# Side-chain edits in a minibinder against Bradyrhizobium PilZ

A tryptophan on a β-strand marked the binding site on the target, the pilus assembly protein PilZ from Bradyrhizobium. An isoleucine lay beside it, and polar and charged residues, including several arginines, lay around the pair. All structures and binding effects described here were calculated, and none was measured.

Target sequence: MKSGSIEFNGRTIACLIRNQSATGASLEVVGAMGIPTQFTLLIVADRLRCGCTVIWRTERLIGVKFH

Starting minibinder, 83 residues: MTFEEIKEEVEKLFEEAEENRENSLIKLSELSIEEVDGSVLVRLSAEMDGKKVYSFGKIPLEEVEPGNVLFRLSEKALDLMSQ

Predicted starting complex, target first:
């Protein structure tokens, strides 16, 4: 599992990247419902920023597709 | 995790995702999950922009993680829709 940072509207929220592929990821985060449908994900260890669209969300998990 | 624990968690995550579809790219439905010969057999349907596909997975019980099931099957569904 990797550390991530969800960035939108000048805000940042920490998350855990539980699963990742070349095309998407699943993110564990507190307050998943308050995160917009599009955001930037910083993958901390890789120093990589990815544009993301929410595919599905639960109360604690967000599935995303990378742009 | 036992199969029963996996089934409960996958069903919970799926219900939450189904309930929160309004701000999501795809609509998930028709979850089916079974244990067959030490593996978990999972099926769901996904719909986007009028296209509906079925996504399947068979995962050894000792390798299955509930959040990964939803992630994997939804990714496969998106791949199918792009064909």
């Amino acid at each position: 599992m990797k550390s991530g940072s969800i960035e939108f509207n000048g805000r940042t929220i920490a998350c855990l990247i539980r699963n990742q592929s070349a095309t998407g990821a699943s993110l564990e985060v507190v307050g998943a419902m308050g995160i917009p449908t599009q955001f930037t994900l910083l993958i901390v260890a890789d120093r990589l920023r990815c544009g993301c669209t929410v595919i599905w969300r639960t109360e604690r998990l967000i599935g995303v597709k990378f742009h | 995790m036992t199969f029963e624990e996996i089934k409960e968690e996958v069903e919970k995550l799926f219900e939450e995702a189904e309930e929160n579809r309004e701000n999501s790219l795809i609509k998930l439905s028709e979850l089916s999950i079974e244990e067959v010969d030490g593996s978990v057999l999972v099926r769901l349907s996904a719909e986007m922009d009028g296209k509906k596909v079925y996504s399947f997975g068979k995962i050894p019980l000792e390798e299955v993680e509930p959040g990964n099931v939803l992630f994997r099957l939804s990714e496969k569904a998106l791949d199918l829709m792009s064909q």

In the starting model, binder Leu28 and Leu70 rested against that tryptophan, Trp56, and binder Ser74 formed a hydrogen bond to it. The binder's first helix met the target loop around Thr58, the following binder loop paired with the backbone of target Val54 and Ile55, and the second helix covered target Asn19 to Ser26. Each trial was made on the best design so far and compared with it.

## Trial 1: L25E

The loop edit L25E was predicted to be strongly deleterious. Binder Leu25 had lain against target Ile55 while its backbone formed hydrogen bonds to those of Val54 and Ile55. The variant could not be placed reliably, so its contacts were unknown. In this design, exchanging a hydrophobic contact for a charge may have unsettled the backbone pairing.

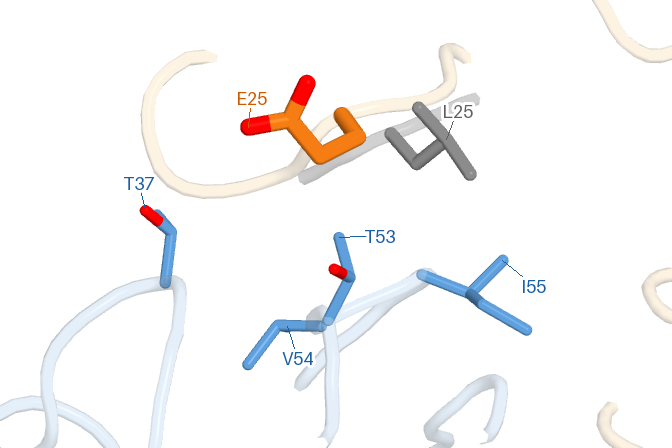
L25E near target Thr53, Val54 and Ile55, with the old side chain in gray, the new one in orange and target residues in blue. Only one of the repeated predictions is pictured each time, with dashes for its possible hydrogen bonds; the description keeps to bonds found in a majority of the models.

## Trial 2: E16V and N68D

The calculation strongly disfavored the combination of E16V in the first helix and N68D in the second. Binder Glu16 had contacted target Thr58 and Glu59, with a hydrogen bond to the Glu59 backbone, and binder Asn68 had formed a hydrogen bond to target Asn19. No dependable complex emerged. A valine side chain cannot form hydrogen bonds, but this trial alone could not assign the loss to either edit.

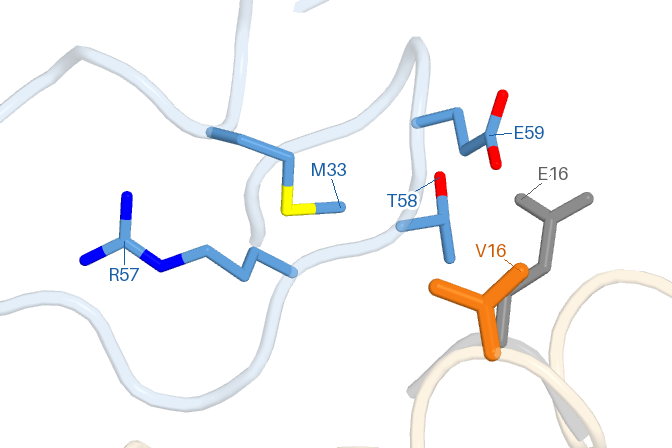
E16V, with the variant laid onto the earlier design's pose, near target Met33, Arg57, Thr58 and Glu59.

## Trial 3: E16H and N68Q

Together, E16H and N68Q were expected to reduce affinity sharply. Both positions stayed polar, yet the binding mode became uncertain. Histidine may have lacked the geometry to engage the backbone of target Glu59, or the longer glutamine may have fitted poorly against target Asn19.

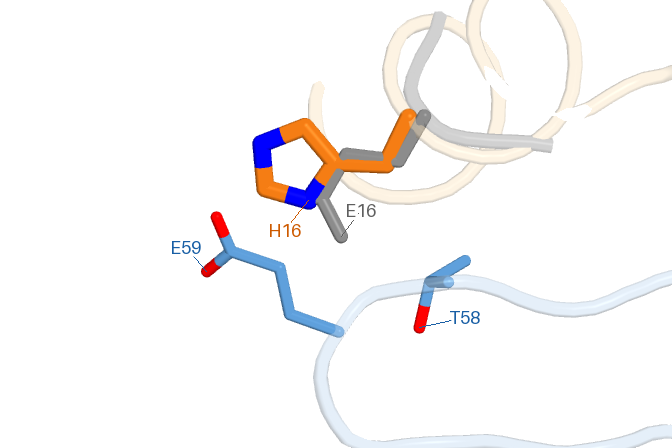
E16H beside target Thr58 and Glu59.

## Trial 4: S24G

S24G, in the binder loop, was disfavored by the calculation. Ser24 had only grazed target Val54 to Arg57, and the variant had no trustworthy placement, so contacts did not explain the result. Glycine may have made the loop too flexible next to its backbone pairing with the target.

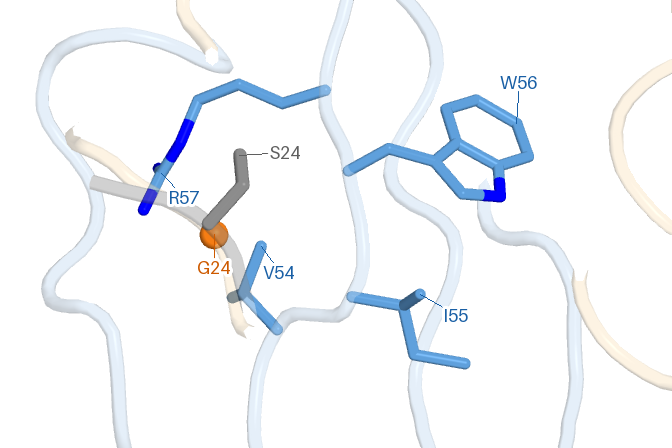
S24G alongside target Val54, Ile55, Trp56 and Arg57.

## Trial 5: L13I

The first-helix edit L13I was predicted to be deleterious. Binder Leu13 had nestled against target Thr58 and Leu61, whereas the isoleucine variant gave no reliable arrangement. Isoleucine is the same size but branches nearer the backbone, which could have spoiled the fit or weakened the helix.

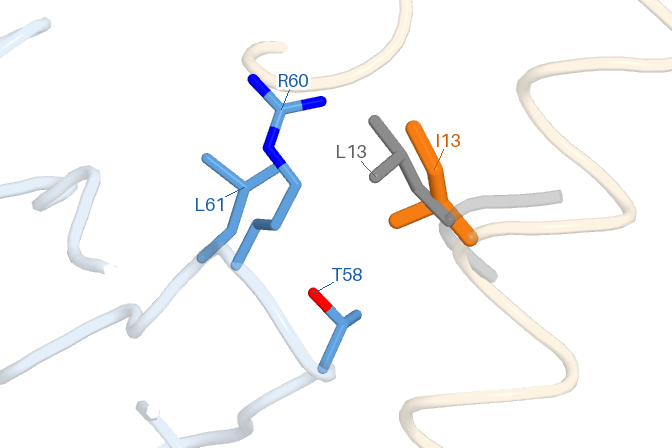
L13I near target Thr58, Arg60 and Leu61.

## Trial 6: S24W

A large reduction in affinity was expected from S24W. The small serine had sat close to target Val54 to Arg57, and with tryptophan the binder's position was unresolved. Taken with the glycine result, this suggested that the loop depended on serine's particular size and conformational preferences.

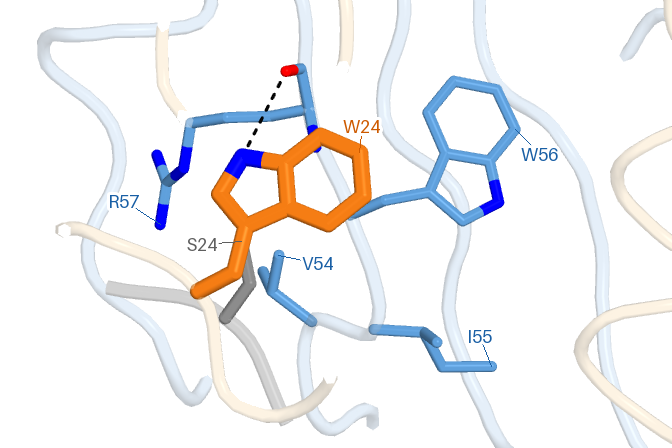
S24W alongside target Val54, Ile55, Trp56 and Arg57.

## Trial 7: E9Q and L78D

E9Q in the first helix, paired with L78D in the second, was strongly disfavored by the calculation. Binder Glu9 had formed a salt bridge with target Arg60, and binder Leu78 had leaned on target Ile55. No credible complex was obtained. A carboxylate facing the hydrophobic isoleucine was a plausible cause, although neither edit was tested alone.

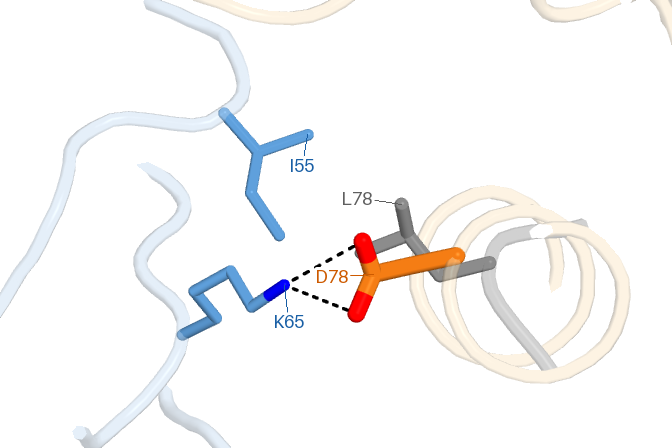
L78D near target Ile55 and Lys65.

## Trial 8: E75G

The second-helix edit E75G was predicted to be neutral and was not kept. Binder Glu75 had formed hydrogen bonds to target Ser21, Thr23 and the Gly24 backbone, while glycine made no lasting contact. Binder Leu25 and Leu78 newly touched target Lys65, which may have offset the loss.

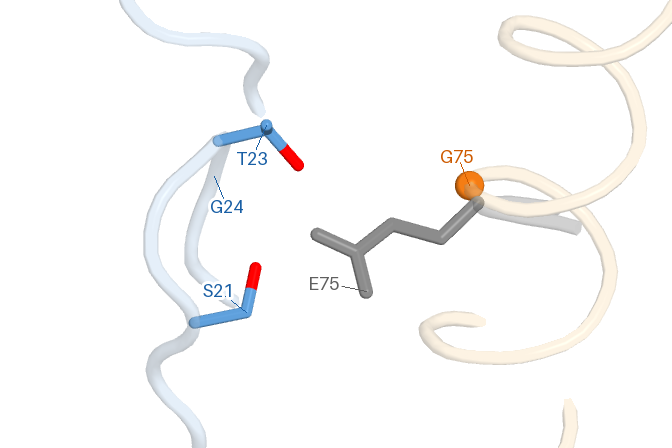
E75G beside target Ser21, Thr23 and Gly24.

## Trial 9: F71L

F71L, also in the second helix, was expected to reduce affinity. The ring of binder Phe71 had spanned target Asn19 to Ser21 and Gly24 to Ser26. Leucine kept the latter stretch and reached target Gly63, but gave up the former. Elsewhere, binder Leu25 gained contact with target Thr53, and binder Glu16 lost its packing against target Glu59. A broad, flat ring probably covered this patch of mostly small residues more fully.

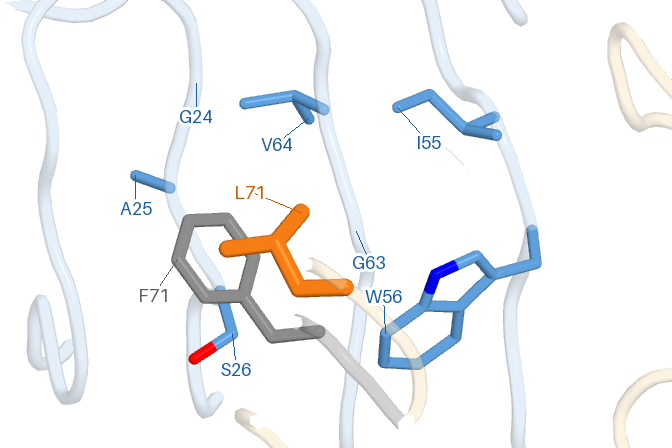
F71L among target Gly24, Ala25, Ser26, Trp56 and Gly63.

## Trial 10: E9M

The calculation was indifferent to E9M, and the edit was not retained. The salt bridge from binder Glu9 to target Arg60 disappeared, methionine found no steady partner, and binder Leu25 picked up target Thr53. The bridge apparently contributed little, as is common for ion pairs exposed to water.

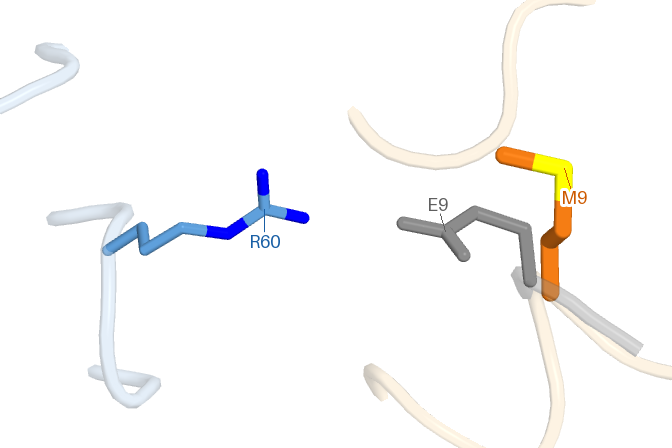
E9M beside target Arg60.

## Trial 11: E75S

A deleterious effect was predicted for E75S. Like glycine, serine lost the hydrogen bonds to target Ser21, Thr23 and Gly24. This time no contacts with target Lys65 appeared, and binder Glu16 lost its packing against target Glu59. These changes elsewhere may explain why the two replacements fared differently.

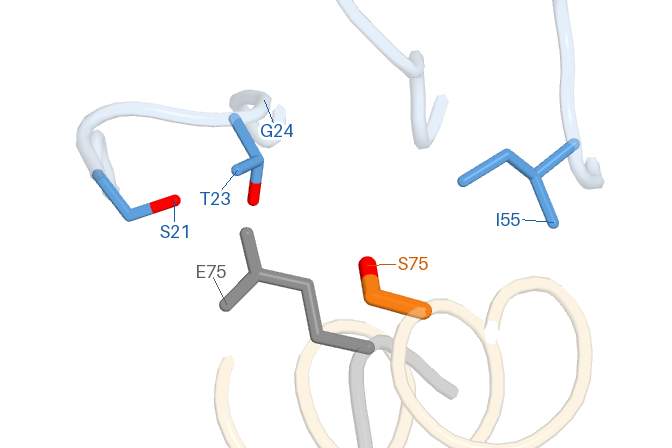
E75S near target Ser21, Thr23, Gly24 and Ile55.

## Trial 12: E16R

The charge reversal E16R was heavily disfavored by the calculation, and the binder could no longer be positioned with confidence. This single edit showed that binder position 16 was sensitive in its own right. Arginine might have attracted the side chain of target Glu59, but it probably could not replace glutamate as a hydrogen-bond acceptor for that residue's backbone.

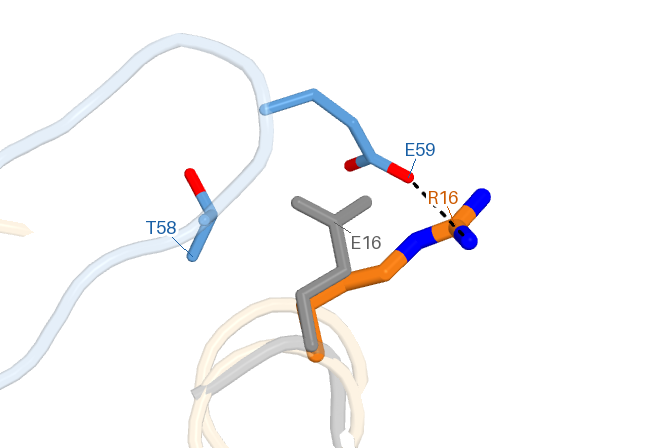
E16R beside target Thr58 and Glu59.

## Trial 13: E16D and E75K

E16D with E75K was predicted to be strongly deleterious and left the interface undefined. Aspartate kept the charge but may have been too short to reach the backbone of target Glu59. Lysine could also have disrupted the hydrogen bonds around target Ser21 and Thr23, and the two effects could not be separated.

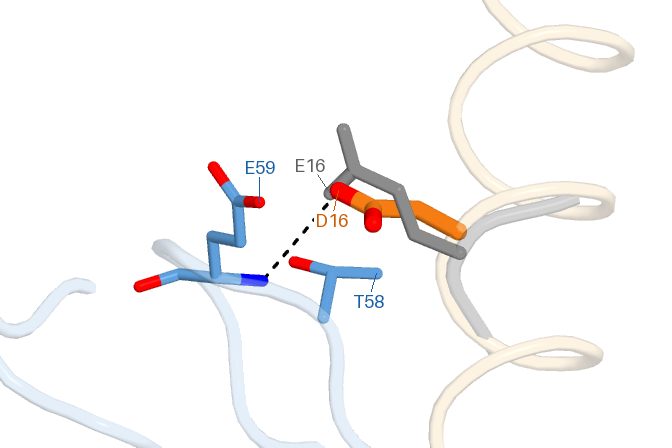
E16D beside target Thr58 and Glu59.

## Trial 14: N68D

On its own, N68D was strongly favored by the calculation, and the variant replaced the starting sequence as the best design so far. Binder Asp68 stayed against target Asn19 and exchanged the hydrogen bond there for a salt bridge with target Arg18. Adding a complementary charge with little change in shape apparently outweighed the loss of binder Phe71's contact with target Ser21 and binder Glu75's bond to target Gly24. The result also pointed to E16V as the likely liability in trial 2.

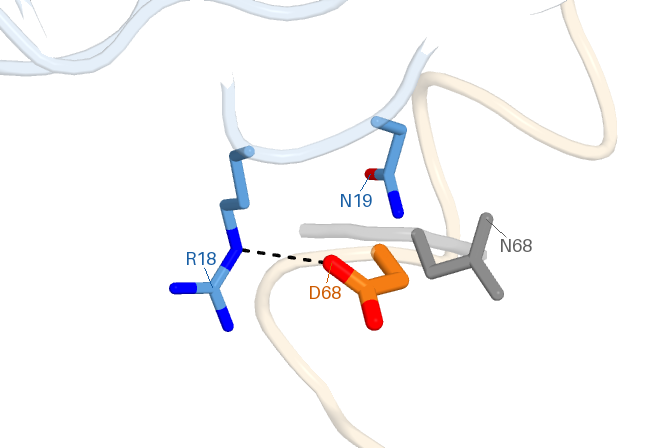
N68D beside target Arg18 and Asn19.

## Trial 15: L25E and G67D

Added to the N68D design, L25E and G67D were expected to enhance affinity, and both were carried forward. Binder Gly67, in the second helix, had only brushed target Arg18 and Leu61. Asp67 lay against Arg18 and formed a salt bridge with target Arg60, despite the like charge of target Glu28 nearby. Binder Glu25 lost leucine's contacts with target Ile55 but kept the backbone bond to Val54, touched Thr53 and formed a salt bridge with Lys65.

L25E alone had been strongly disfavored in trial 1. Firmer anchoring at the target arginines may have let the loop accommodate glutamate, or G67D may have masked a continuing cost. Neither edit could be credited separately.

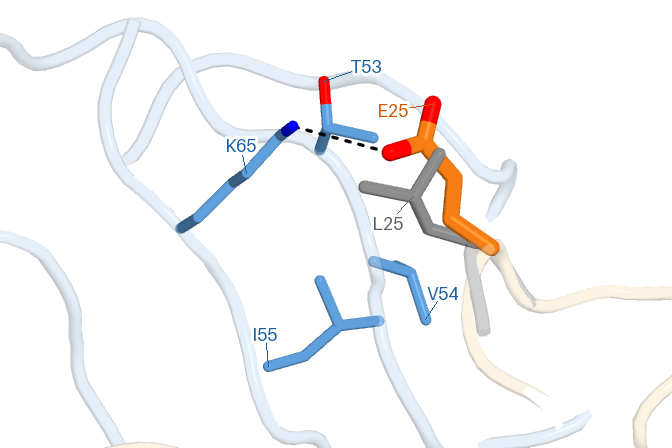
L25E near target Thr53, Val54, Ile55 and Lys65.

## Trial 16: I26M

The loop edit I26M was predicted to be beneficial and was kept. Like isoleucine, binder Met26 rested on target Ile55 and shared a backbone hydrogen bond with it. Nearby, binder Leu28 regained the contact with target Trp56 seen in the starting model. The flexible, unbranched methionine may have let this segment settle, although its own contacts did not explain the gain.

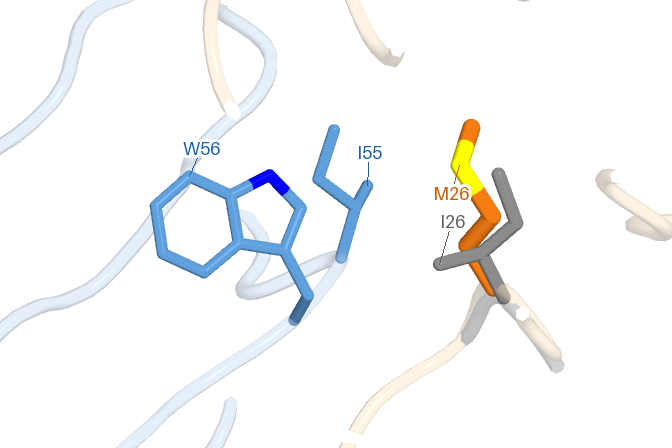
I26M beside target Ile55 and Trp56.

## The design with L25E, I26M, G67D and N68D

The best design overall carried these four edits. The calculation strongly favored it over the start and modelled its interface with confidence.

Final sequence: MTFEEIKEEVEKLFEEAEENRENSEMKLSELSIEEVDGSVLVRLSAEMDGKKVYSFGKIPLEEVEPDDVLFRLSEKALDLMSQ

In this model, binder Asp67 and Asp68 paired with target Arg60 and Arg18, respectively, and Asp68 also formed a hydrogen bond to target Asn19. Binder Ser24 now lay against target Ile55 and Trp56. The salt bridge from binder Glu25 to target Lys65 did not persist, leaving its importance doubtful.

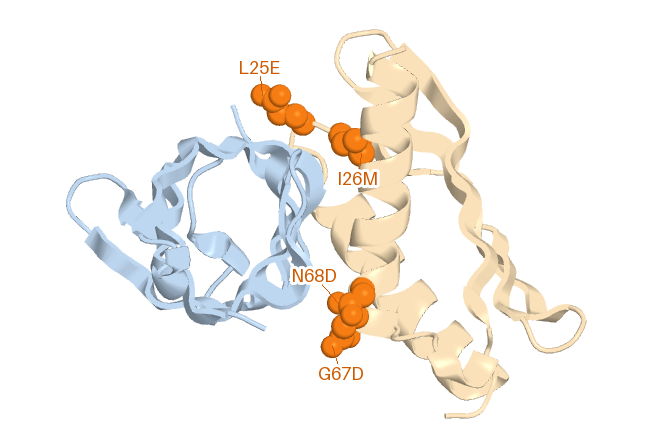
The final complex, with the target in pale blue, the binder in pale orange and side chains that differ from the start as orange spheres.

## What this target wants from a binder

The predictions favored hydrophobic cover over target Ile55 and Trp56, supplied by binder Met26, Leu28, Leu70 and Leu78, with backbone pairing from binder positions 25 and 26 and a hydrogen bond from Ser74. Positions 28, 70 and 74 were never edited, so their roles rested on modelled contacts alone. Acidic side chains were favored facing the target arginines, most clearly aspartate at binder position 68 and, less certainly, at 67. Elsewhere on the binder, the calculation preferred glutamate at 16 against the target backbone, an aromatic ring at 71, leucine at 13 and serine at 24.

The predictions argued against replacing binder Glu16, shrinking Phe71, or placing isoleucine at 13, glycine or tryptophan at 24, serine at 75 and possibly aspartate at 78. Binder Glu9 appeared dispensable, and glycine was tolerated at 75. Glutamate at 25 was favored only in the company of Asp67 and Asp68, so its predicted value could not be judged apart from the rest of the design.